# Mutating an antibody Fv against a Streptomyces cupin protein

Target, a cupin type-2 domain-containing protein from Streptomyces: MGGQQATVRTAGARKPSAPAGRKIVIPPGGCTGWHYHRVRLDAVVLAGTLTRVLHDGTIAVHRAGTAFVEPAGIRHLHLGHNLGSEPVVLHVTPALPPGTPFSIPAPAPHGVTPAVCREHAGEPVPPG

Starting antibody Fv: VH: QVQLVQSGAEVKKPGASVKVSCKGSGYTFAESYIHWVRQAPGQRLEWIGEINPETGFTKYNQKFKGRVTLTVDISASTAYMELSSLRSEDTAVYYCARNGLDEDHPYLDIWGQGTLVTVSS VL: DVVMTQSPLSLPVTPGEPASISCRSSQSLLFIPGNSLLNWYLQKPGQSPQLLIYGVSNRDSGVPDRFSGSGSGTDFTLKISRVEAEDVGVYYCMQTRYFPYTFGQGTKVEIK

Backbone model:
């Protein structure tokens, strides 16, 4: 758990729980491909260093222990890649209802293409 | 109610500059891009550019690059468009508009009332 | 730039009858499967443009259901099932797939 009491306990419940979310792993050299989300996501980097390319070409670098927000919508295309030698591990909130797509794959924005980024086969997870 | 209110009509001489304001209300101003669109008499609508109020990021129609500057004043919930080196062909109604909130579609959902800019000798 | 071509450019209509406006783009507006980035606006006389339909077929809040949009890729249609007097004005299609965003020439709808 993240060291924070997330909820008021119901009768008979004593243990706090971690905020509902999902874990995302990006292996060394991996990337998410360009995408967007239909909801705002809050992310924490648990391990590794994540490099993000945003819709406007901005490069953002997030080291372990830091947090960032991914705004909702088609106006906020982005891509995450792991340029390091360690896995990147993210915890992303909120958890989405079953059947809700976590991310919507999309073409790169005009004039914004990472030089080195290959989507990993079998990795189910965009960083959000 | 969401609205965008623009500054009043302007009359300018060729070579001058004009600055049009667009004040947003009824929504969180920083959350939506502001776009600028013009319409010369009897002509189609023409997109000028956009600005992200949160970051100041801009994108311009290349037709206007070098003559147009978009800015925002977040504390006043106001966007500005400045067009320099005016020519008679710049006579038009200038609109501001905001991005709609649908996550899957880009579109302009709320428009200002328009500002007539007349450029004449 | 993506060229948007509307037809007809002038559309005199009899109240109560249907009307149809075509919009064609010089490039496909498909962004992802099932999502073409094409919008429709109405500019009534003396007014600012107002949104009618976004994403080909989604009516904006408060737009009557006599307005419907269809199409994909490069060919799009706006239909008015029964034209009313308040529907007069100039109709524009707009693409938002590519920068710069571009509009059609407009279709002037008027009562004959």
């Amino acid at each position: 758990m993240g060291g924070q009491q997330a909820t008021v306990r119901t009768a008979g419940a004593r243990k706090p729980s971690a905020p509902a979310g999902r874990k995302i792993v990006i292996p060394p050299g991996g990337c998410t491909g360009w995408h967007y989300h239909r909801v705002r996501l809050d992310a924490v980097v648990l391990a590794g260093t994540l490099t993000r390319v945003l819709h406007d070409g901005t490069i953002a670098v997030h080291r372990a222990g830091t947090a960032f927000v991914e705004p909702a919508g088609i106006r906020h295309l982005h891509l995450g890649h792991n340029l390091g030698s360690e896995p990147v591990v993210l915890h992303v909130t909120p958890a989405l209802p079953p059947g809700t797509p976590f991310s919507i794959p999309a073409p790169a924005p005009h004039g914004v293409t990472p030089a080195v980024c290959r989507e990993h086969a079998g990795e189910p997870v965009p960083p959000g | 109610q969401v609205q965008l209110v623009q500054s009043g009509a302007e009359v300018k001489k060729p070579g001058a500059s004009v600055k049009v304001s667009c004040k947003g209300s009824g929504y969180t101003f920083a959350e939506s891009y502001i776009h600028w669109v013009r319409q010369a008499p009897g002509q189609r609508l023409e997109w000028i550019g956009e600005i992200n109020p949160e970051t100041g990021f801009t994108k311009y129609n290349q037709k206007f690059k070098g003559r147009v500057t978009l800015t925002v004043d977040i504390s006043a919930s106001t966007a500005y468009m400045e067009l320099s080196s005016l020519r008679s062909e710049d006579t038009a109604v200038y609109y501001c508009a905001r991005n709609g909130l649908d996550e899957d579609h880009p579109y302009l959902d709320i428009w200002g009332q328009g500002t007539l800019v007349t450029v004449s000798s | 730039d993506v060229v948007m071509t509307q037809s007809p450019l002038s559309l005199p209509v009899t109240p109560g009858e249907p009307a149809s406006i075509s919009c064609r783009s010089s490039q496909s507006l498909l962004f992802i499967p099932g999502n073409s980035l094409l919008n429709w606006y109405l500019q009534k006389p003396g007014q600012s443009p107002q949104l009618l339909i976004y994403g080909v077929s989604n009516r904006d809040s408060g737009v009557p259901d006599r307005f419907s949009g269809s199409g994909s890729g490069t060919d799009f249609t706006l239909k008015i099932s029964r034209v009313e007097a308040e529907d007069v004005g100039v109709y524009y299609c707009m693409q938002t797939r590519y920068f710069p965003y571009t509009f059609g020439q407009g279709t002037k709808v008027e009562i004959k």

The site lies in target loops: Y36 to R40, H55 and D56, P71 to L77, and I104 to H110. Binder residues are marked heavy or light and numbered sequentially along each chain; unmarked residues are the target's. All structures and outcomes come from computing and comparing modelled interfaces, not from measurement.

## Round 1

Q: Light Y98, in CDR-L3, rests against H110. What's the predicted binding outcome of light Y98→S?

A: No meaningful shift, so tyrosine stays. Serine only grazes H110, suggesting that this ring contact contributes little.

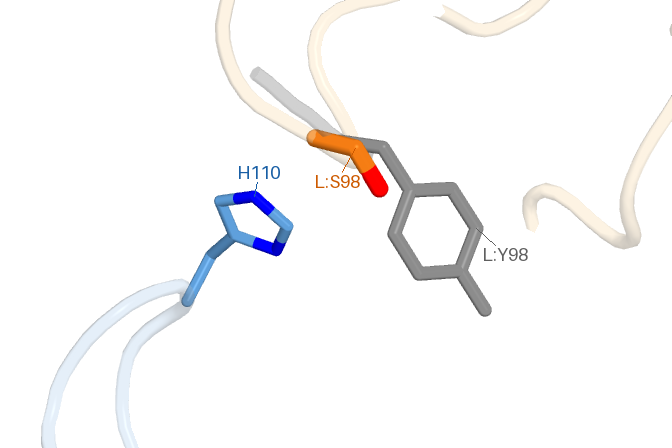
Light Y98→S near H110, with the old side chain gray, the new one orange and target residues blue. Each close-up shows one of several predicted models, with close polar atoms joined by dashes; the text counts only contacts that most of the models share.

## Round 2

Q: Light F31, in CDR-L1, nestles among I74, L77, A106 and P107. Can light F31→M be regarded as beneficial for target engagement?

A: No, it is predicted to be highly detrimental. No reliable pose emerges. Flexible methionine probably fills this hydrophobic patch less well than a flat ring.

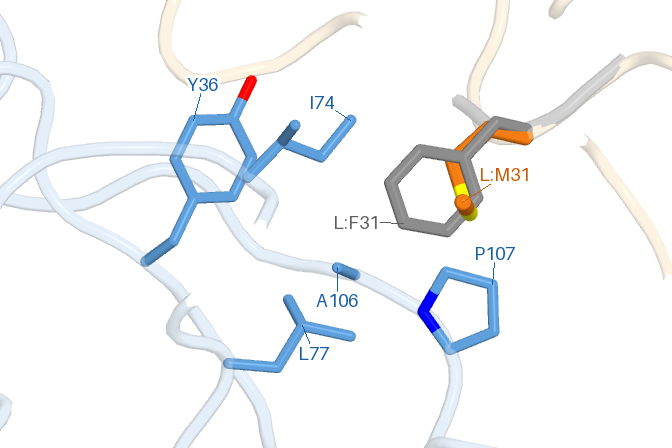
Light F31→M, overlaid on the earlier pose, with I74, L77, A106 and P107.

## Round 3

Q: Heavy Y33, in CDR-H1, hydrogen-bonds to H55 and touches R75; light F31 covers the hydrophobic patch. Would heavy Y33→A with light F31→I make a stronger or weaker binder?

A: Much weaker, as modelled, with no dependable placement. Losing either aromatic ring could be responsible.

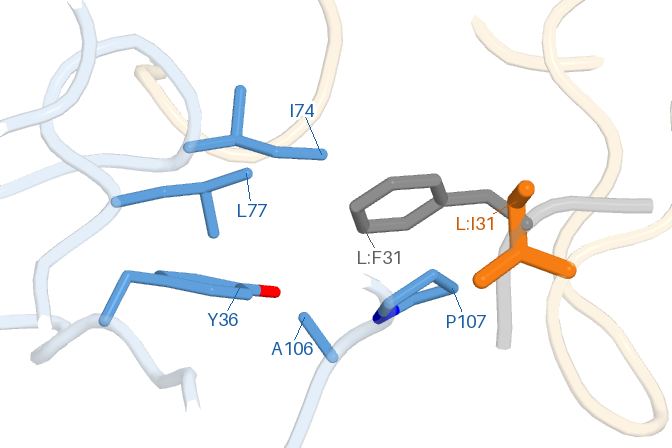
Light F31→I, overlaid on the earlier pose, with I74, L77, A106 and P107.

## Round 4

Q: Heavy F57, in CDR-H2, lies against D56. What's the predicted binding outcome of heavy F57→H?

A: An improvement, and it is carried forward. Histidine keeps the contact, and its polar ring may suit an acidic neighbor better.

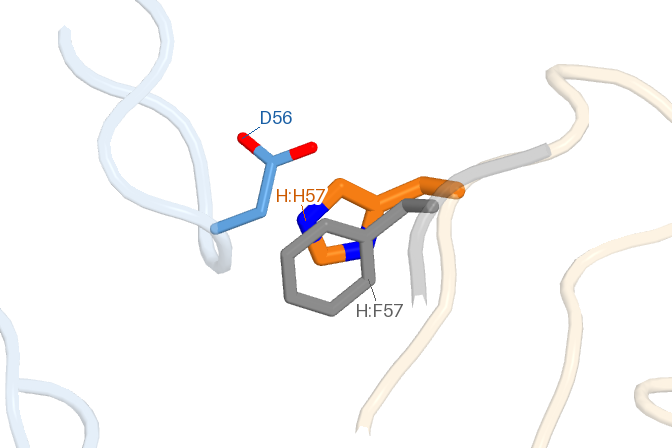
Heavy F57→H beside D56.

## Round 5

Q: In CDR-H3, heavy D104 lies against Y36 and R38, hydrogen-bonding to the first and salt-bridging to the second; heavy P106 touches I74. Is heavy D104→S with heavy P106→S beneficial?

A: No, the predicted harm is large, and the pose becomes uncertain. Losing the charge, the proline's rigidity or both may explain it.

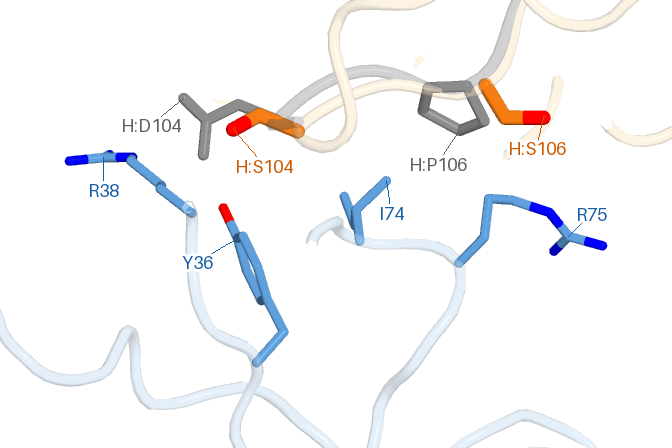
Heavy D104→S and heavy P106→S, overlaid on the earlier pose, with Y36, R38 and I74.

## Round 6

Q: Heavy E103 touches R38 and G73 and shares a backbone hydrogen bond with I74; heavy D104 holds Y36 and R38. Would heavy E103→D with heavy D104→E bind more strongly or weakly?

A: Far more weakly, by prediction, with no trustworthy pose. Charge is conserved, so side-chain length probably matters at one or both positions.

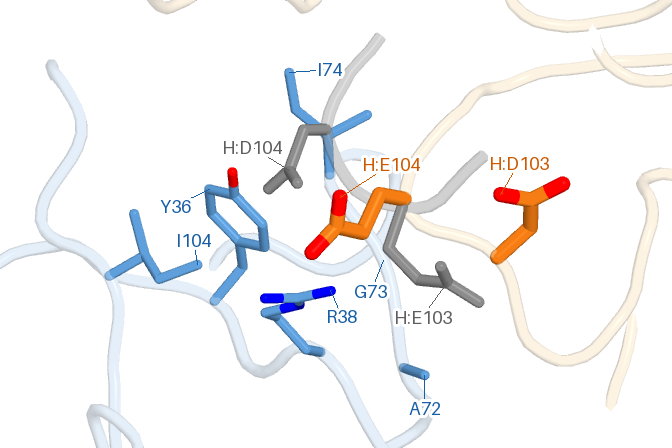
Heavy E103→D and heavy D104→E with Y36, R38, G73 and I74.

## Round 7

Q: Heavy D104 pairs with Y36 and R38. What's the predicted binding outcome of heavy D104→Y alone?

A: A large reduction. The Fv cannot be placed reliably. Tyrosine is bulky and neutral where a short acid apparently fits.

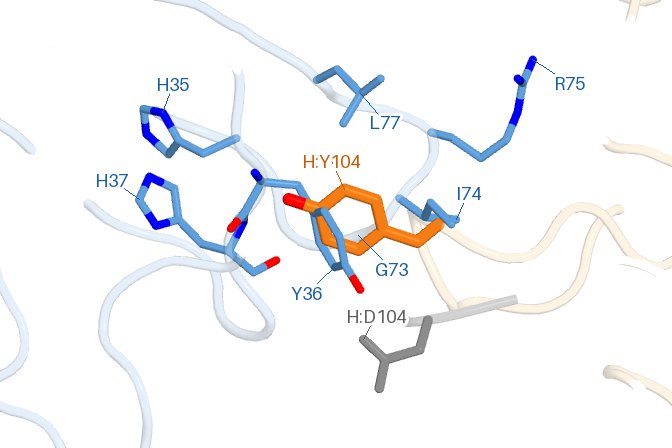
Heavy D104→Y, overlaid on the earlier pose, with Y36, H37 and I74.

## Round 8

Q: In CDR-L3, light R97 grazes P107, and light Y101 now only brushes R75. Can light R97→S with light Y101→K be considered beneficial?

A: No, it is computed to be very detrimental, leaving no settled pose. Such faint contacts don't explain this, though lysine might repel R75.

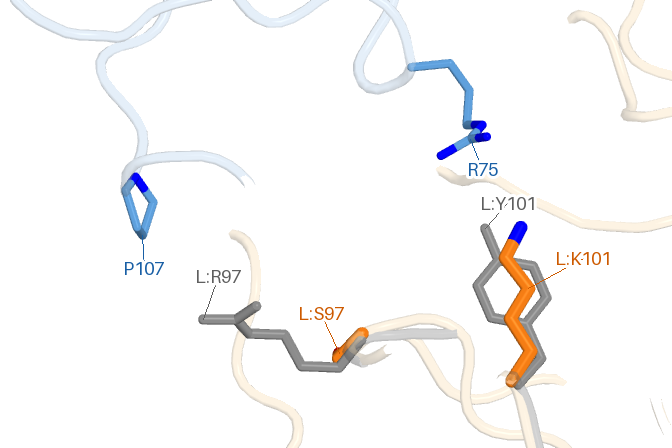
Light R97→S and light Y101→K, overlaid on the earlier pose, with R75 and P107.

## Round 9

Q: Neither heavy I34 (CDR-H1) nor heavy N52 (CDR-H2) touches the target consistently. If heavy I34→M and heavy N52→Y were made, would you expect a stronger or weaker binder?

A: Stronger, by prediction, and both are kept. Heavy Y52 reaches H76, while heavy M34 still lacks a steady contact. The added ring is the likelier cause, but neither mutation is tested alone.

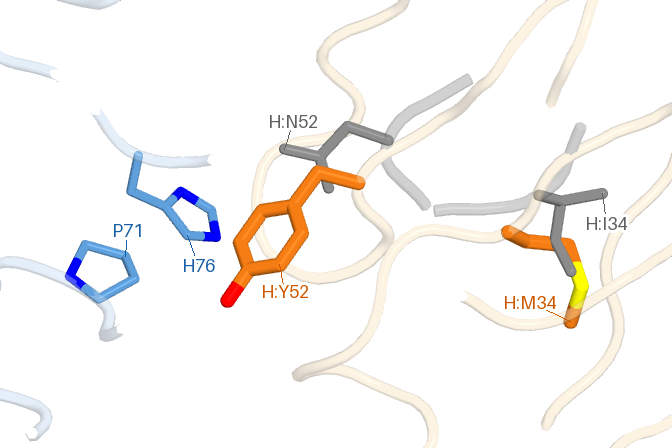
Heavy N52→Y and heavy I34→M with P71 and H76.

## Round 10

Q: Heavy Y33 hydrogen-bonds to H55 and leans on R75 and H76; heavy H105, in CDR-H3, skims I74. What's the predicted binding outcome of heavy Y33→W with heavy H105→N?

A: An improvement, and both enter the best design so far. Tryptophan spans H55, R75 and H76 and hydrogen-bonds to H76; asparagine still only skims I74. Light Y101 regains the hydrogen bond to R75 it has in the starting design, while heavy H57 leaves D56. The broader ring may help, though its effect isn't isolated.

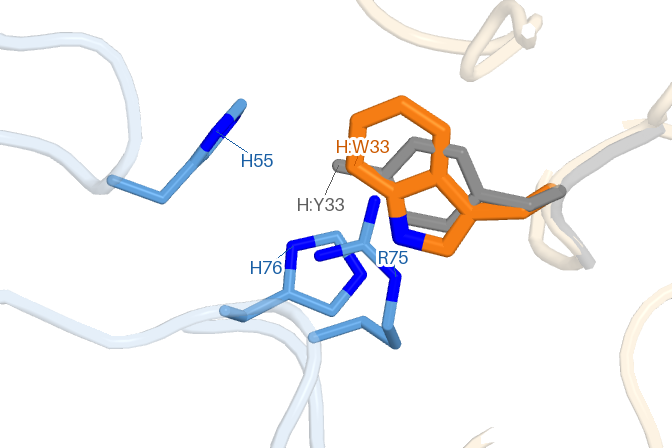
Heavy Y33→W with H55, R75 and H76.

## Round 11

Q: Light F31 sits among I74, L77, A106 and P107; light F99, in CDR-L3, brushes R75 and H110. Does light F31→Y with light F99→M benefit engagement?

A: No, predicted binding suffers greatly, and no clear pose remains. The hydrophobic patch may reject a hydroxyl, or methionine may unsettle CDR-L3.

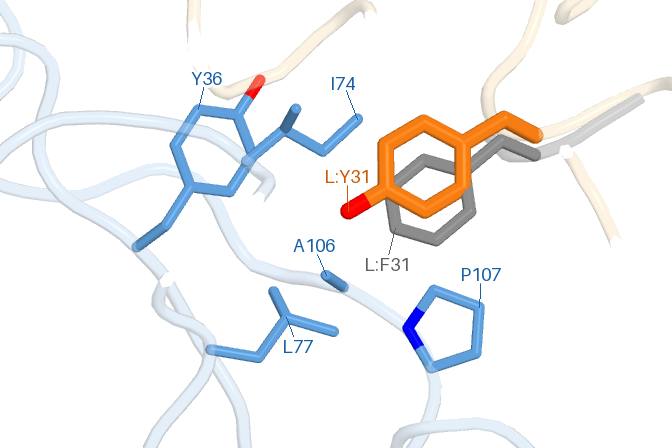
Light F31→Y, overlaid on the earlier pose, with I74, L77, A106 and P107.

## Round 12

Q: Heavy W33 covers H55, R75 and H76; heavy P106 touches I74 and R75. Would heavy W33→Y with heavy P106→D give a stronger or weaker binder?

A: Neither; predicted binding is comparable, and the pair is not kept. Tyrosine retains only R75, while aspartate keeps both neighbors and salt-bridges to R75. Heavy H57 trades H55 for D56, and heavy E54 loses a salt bridge to R40. Gains and losses plausibly cancel.

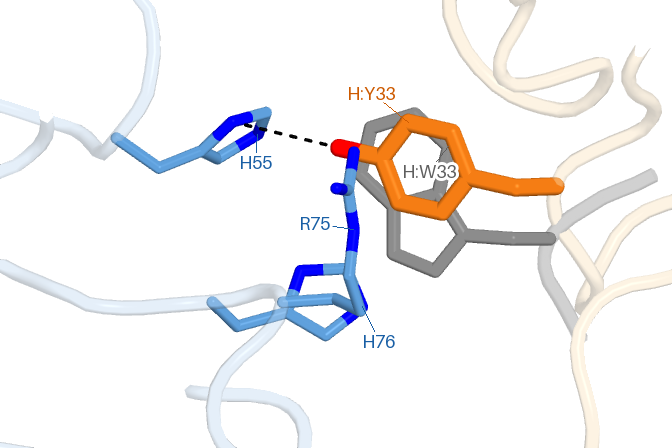
Heavy W33→Y with H55, R75 and H76.

## Round 13

Q: Heavy N105 skims I74, and heavy P106 rests on I74 and R75. What's the predicted binding outcome of heavy N105→H with heavy P106→N?

A: An improvement, and both are kept. Their own contacts are unchanged, but heavy E103 gains A72, and light F99 settles against H110 with a backbone hydrogen bond. The benefit may be indirect, through small loop adjustments.

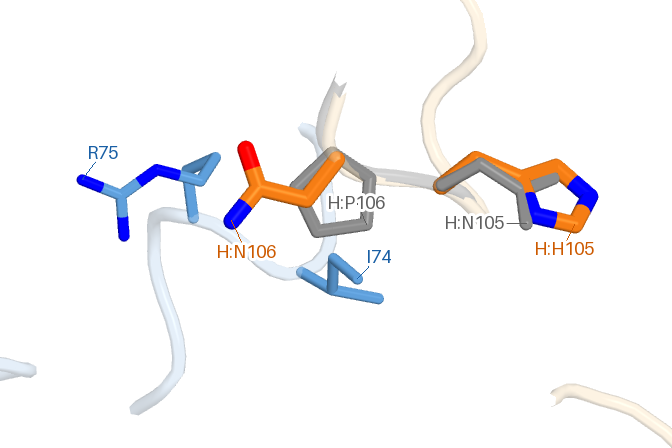
Heavy P106→N and heavy N105→H with I74 and R75.

## Round 14

Q: Heavy Y52 lies against P71 and H76, and heavy N106 against I74 and R75. Can heavy Y52→R with heavy N106→F be regarded as beneficial?

A: No, it is modelled as strongly detrimental. Arginine turns to H55 and hydrogen-bonds there, while phenylalanine keeps I74 and R75. Heavy E31 loses its salt bridge to R40, and heavy W33 its hydrogen bond to H76. Swapping a ring for a positive charge may disturb this network.

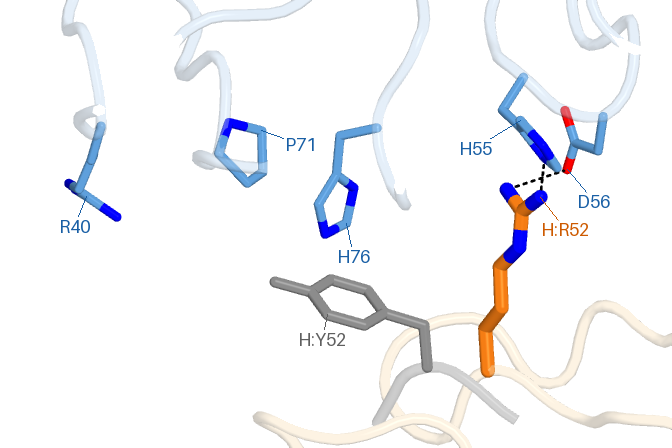
Heavy Y52→R with R40, H55, P71 and H76.

## Round 15

Q: Heavy E31, in CDR-H1, salt-bridges to R40; heavy W33 spans H55, R75 and H76. Would heavy E31→D with heavy W33→E make a stronger or weaker binder?

A: Much weaker, by prediction. Aspartate loses R40, perhaps for lack of reach. Heavy E33 salt-bridges to R75 and hydrogen-bonds to H76, but heavy Y52 loses its packing with P71, heavy H57 with H55, and light F99 with H110. The new charge pair apparently cannot repay these losses.

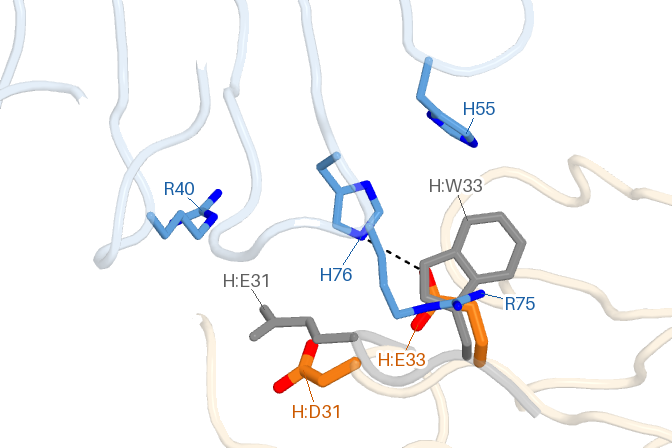
Heavy W33→E and heavy E31→D with R40, H55, R75 and H76.

## Round 16

Q: Light F99 meets H110 through packing and a backbone hydrogen bond; light Y101 grazes R75. What's the predicted binding outcome of light F99→Q with light Y101→W?

A: A large reduction. Both new residues make only glancing contact, heavy E31 loses R40, and heavy W33 loses its hydrogen bond to H76. Altering CDR-L3 may shift how the whole Fv sits.

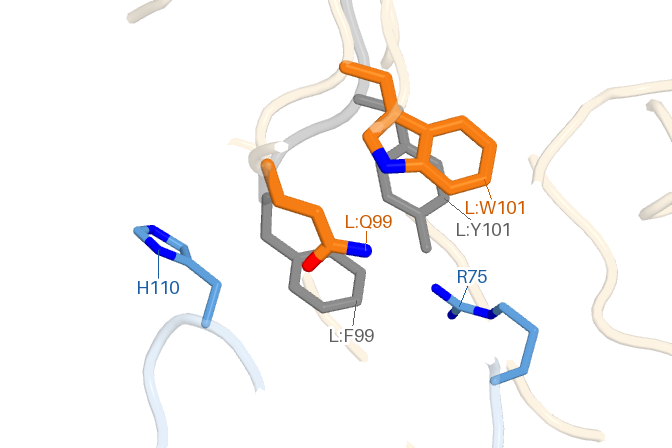
Light F99→Q and light Y101→W with R75 and H110.

## What this target wants

The overall best design comes from round 13 and carries heavy Y33→W, I34→M, N52→Y, F57→H and P106→N. It is predicted to bind far better than the start, with a confidently modelled interface.

Its sequence: VH: QVQLVQSGAEVKKPGASVKVSCKGSGYTFAESWMHWVRQAPGQRLEWIGEIYPETGHTKYNQKFKGRVTLTVDISASTAYMELSSLRSEDTAVYYCARNGLDEDHNYLDIWGQGTLVTVSS VL: DVVMTQSPLSLPVTPGEPASISCRSSQSLLFIPGNSLLNWYLQKPGQSPQLLIYGVSNRDSGVPDRFSGSGSGTDFTLKISRVEAEDVGVYYCMQTRYFPYTFGQGTKVEIK

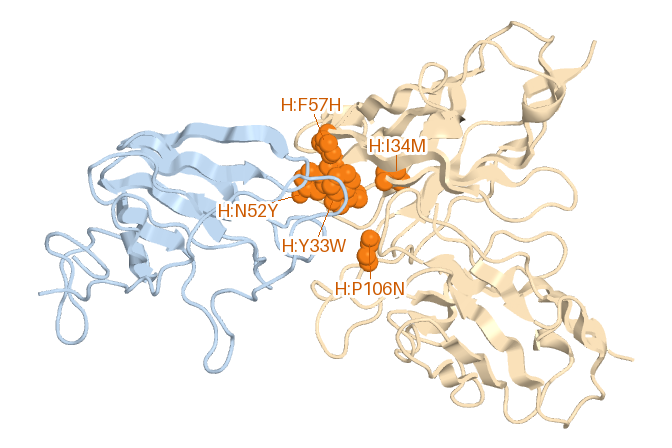
The final complex, with the target pale blue, the binder pale orange and side chains that differ from the start as orange spheres.

The predictions favor acids facing the target's arginines: heavy D104 at R38, heavy E50 at R75, and heavy E31 and heavy E54 at R40. Of these, only heavy D104 is tested alone.

They also favor aromatic surfaces: light F31 on the hydrophobic patch around I74, heavy W33 and heavy Y52 around H76, and light F99 at H110. Histidine is preferred to phenylalanine at heavy 57, and asparagine appears to suit heavy 106. Many of these preferences rest on paired mutations.

The predictions argue against replacing light F31 or heavy D104, even with similar residues, against changing the length of the acids at heavy 31 and heavy 103, and against trading the rings at heavy 33, heavy 52 or light 101 for charges.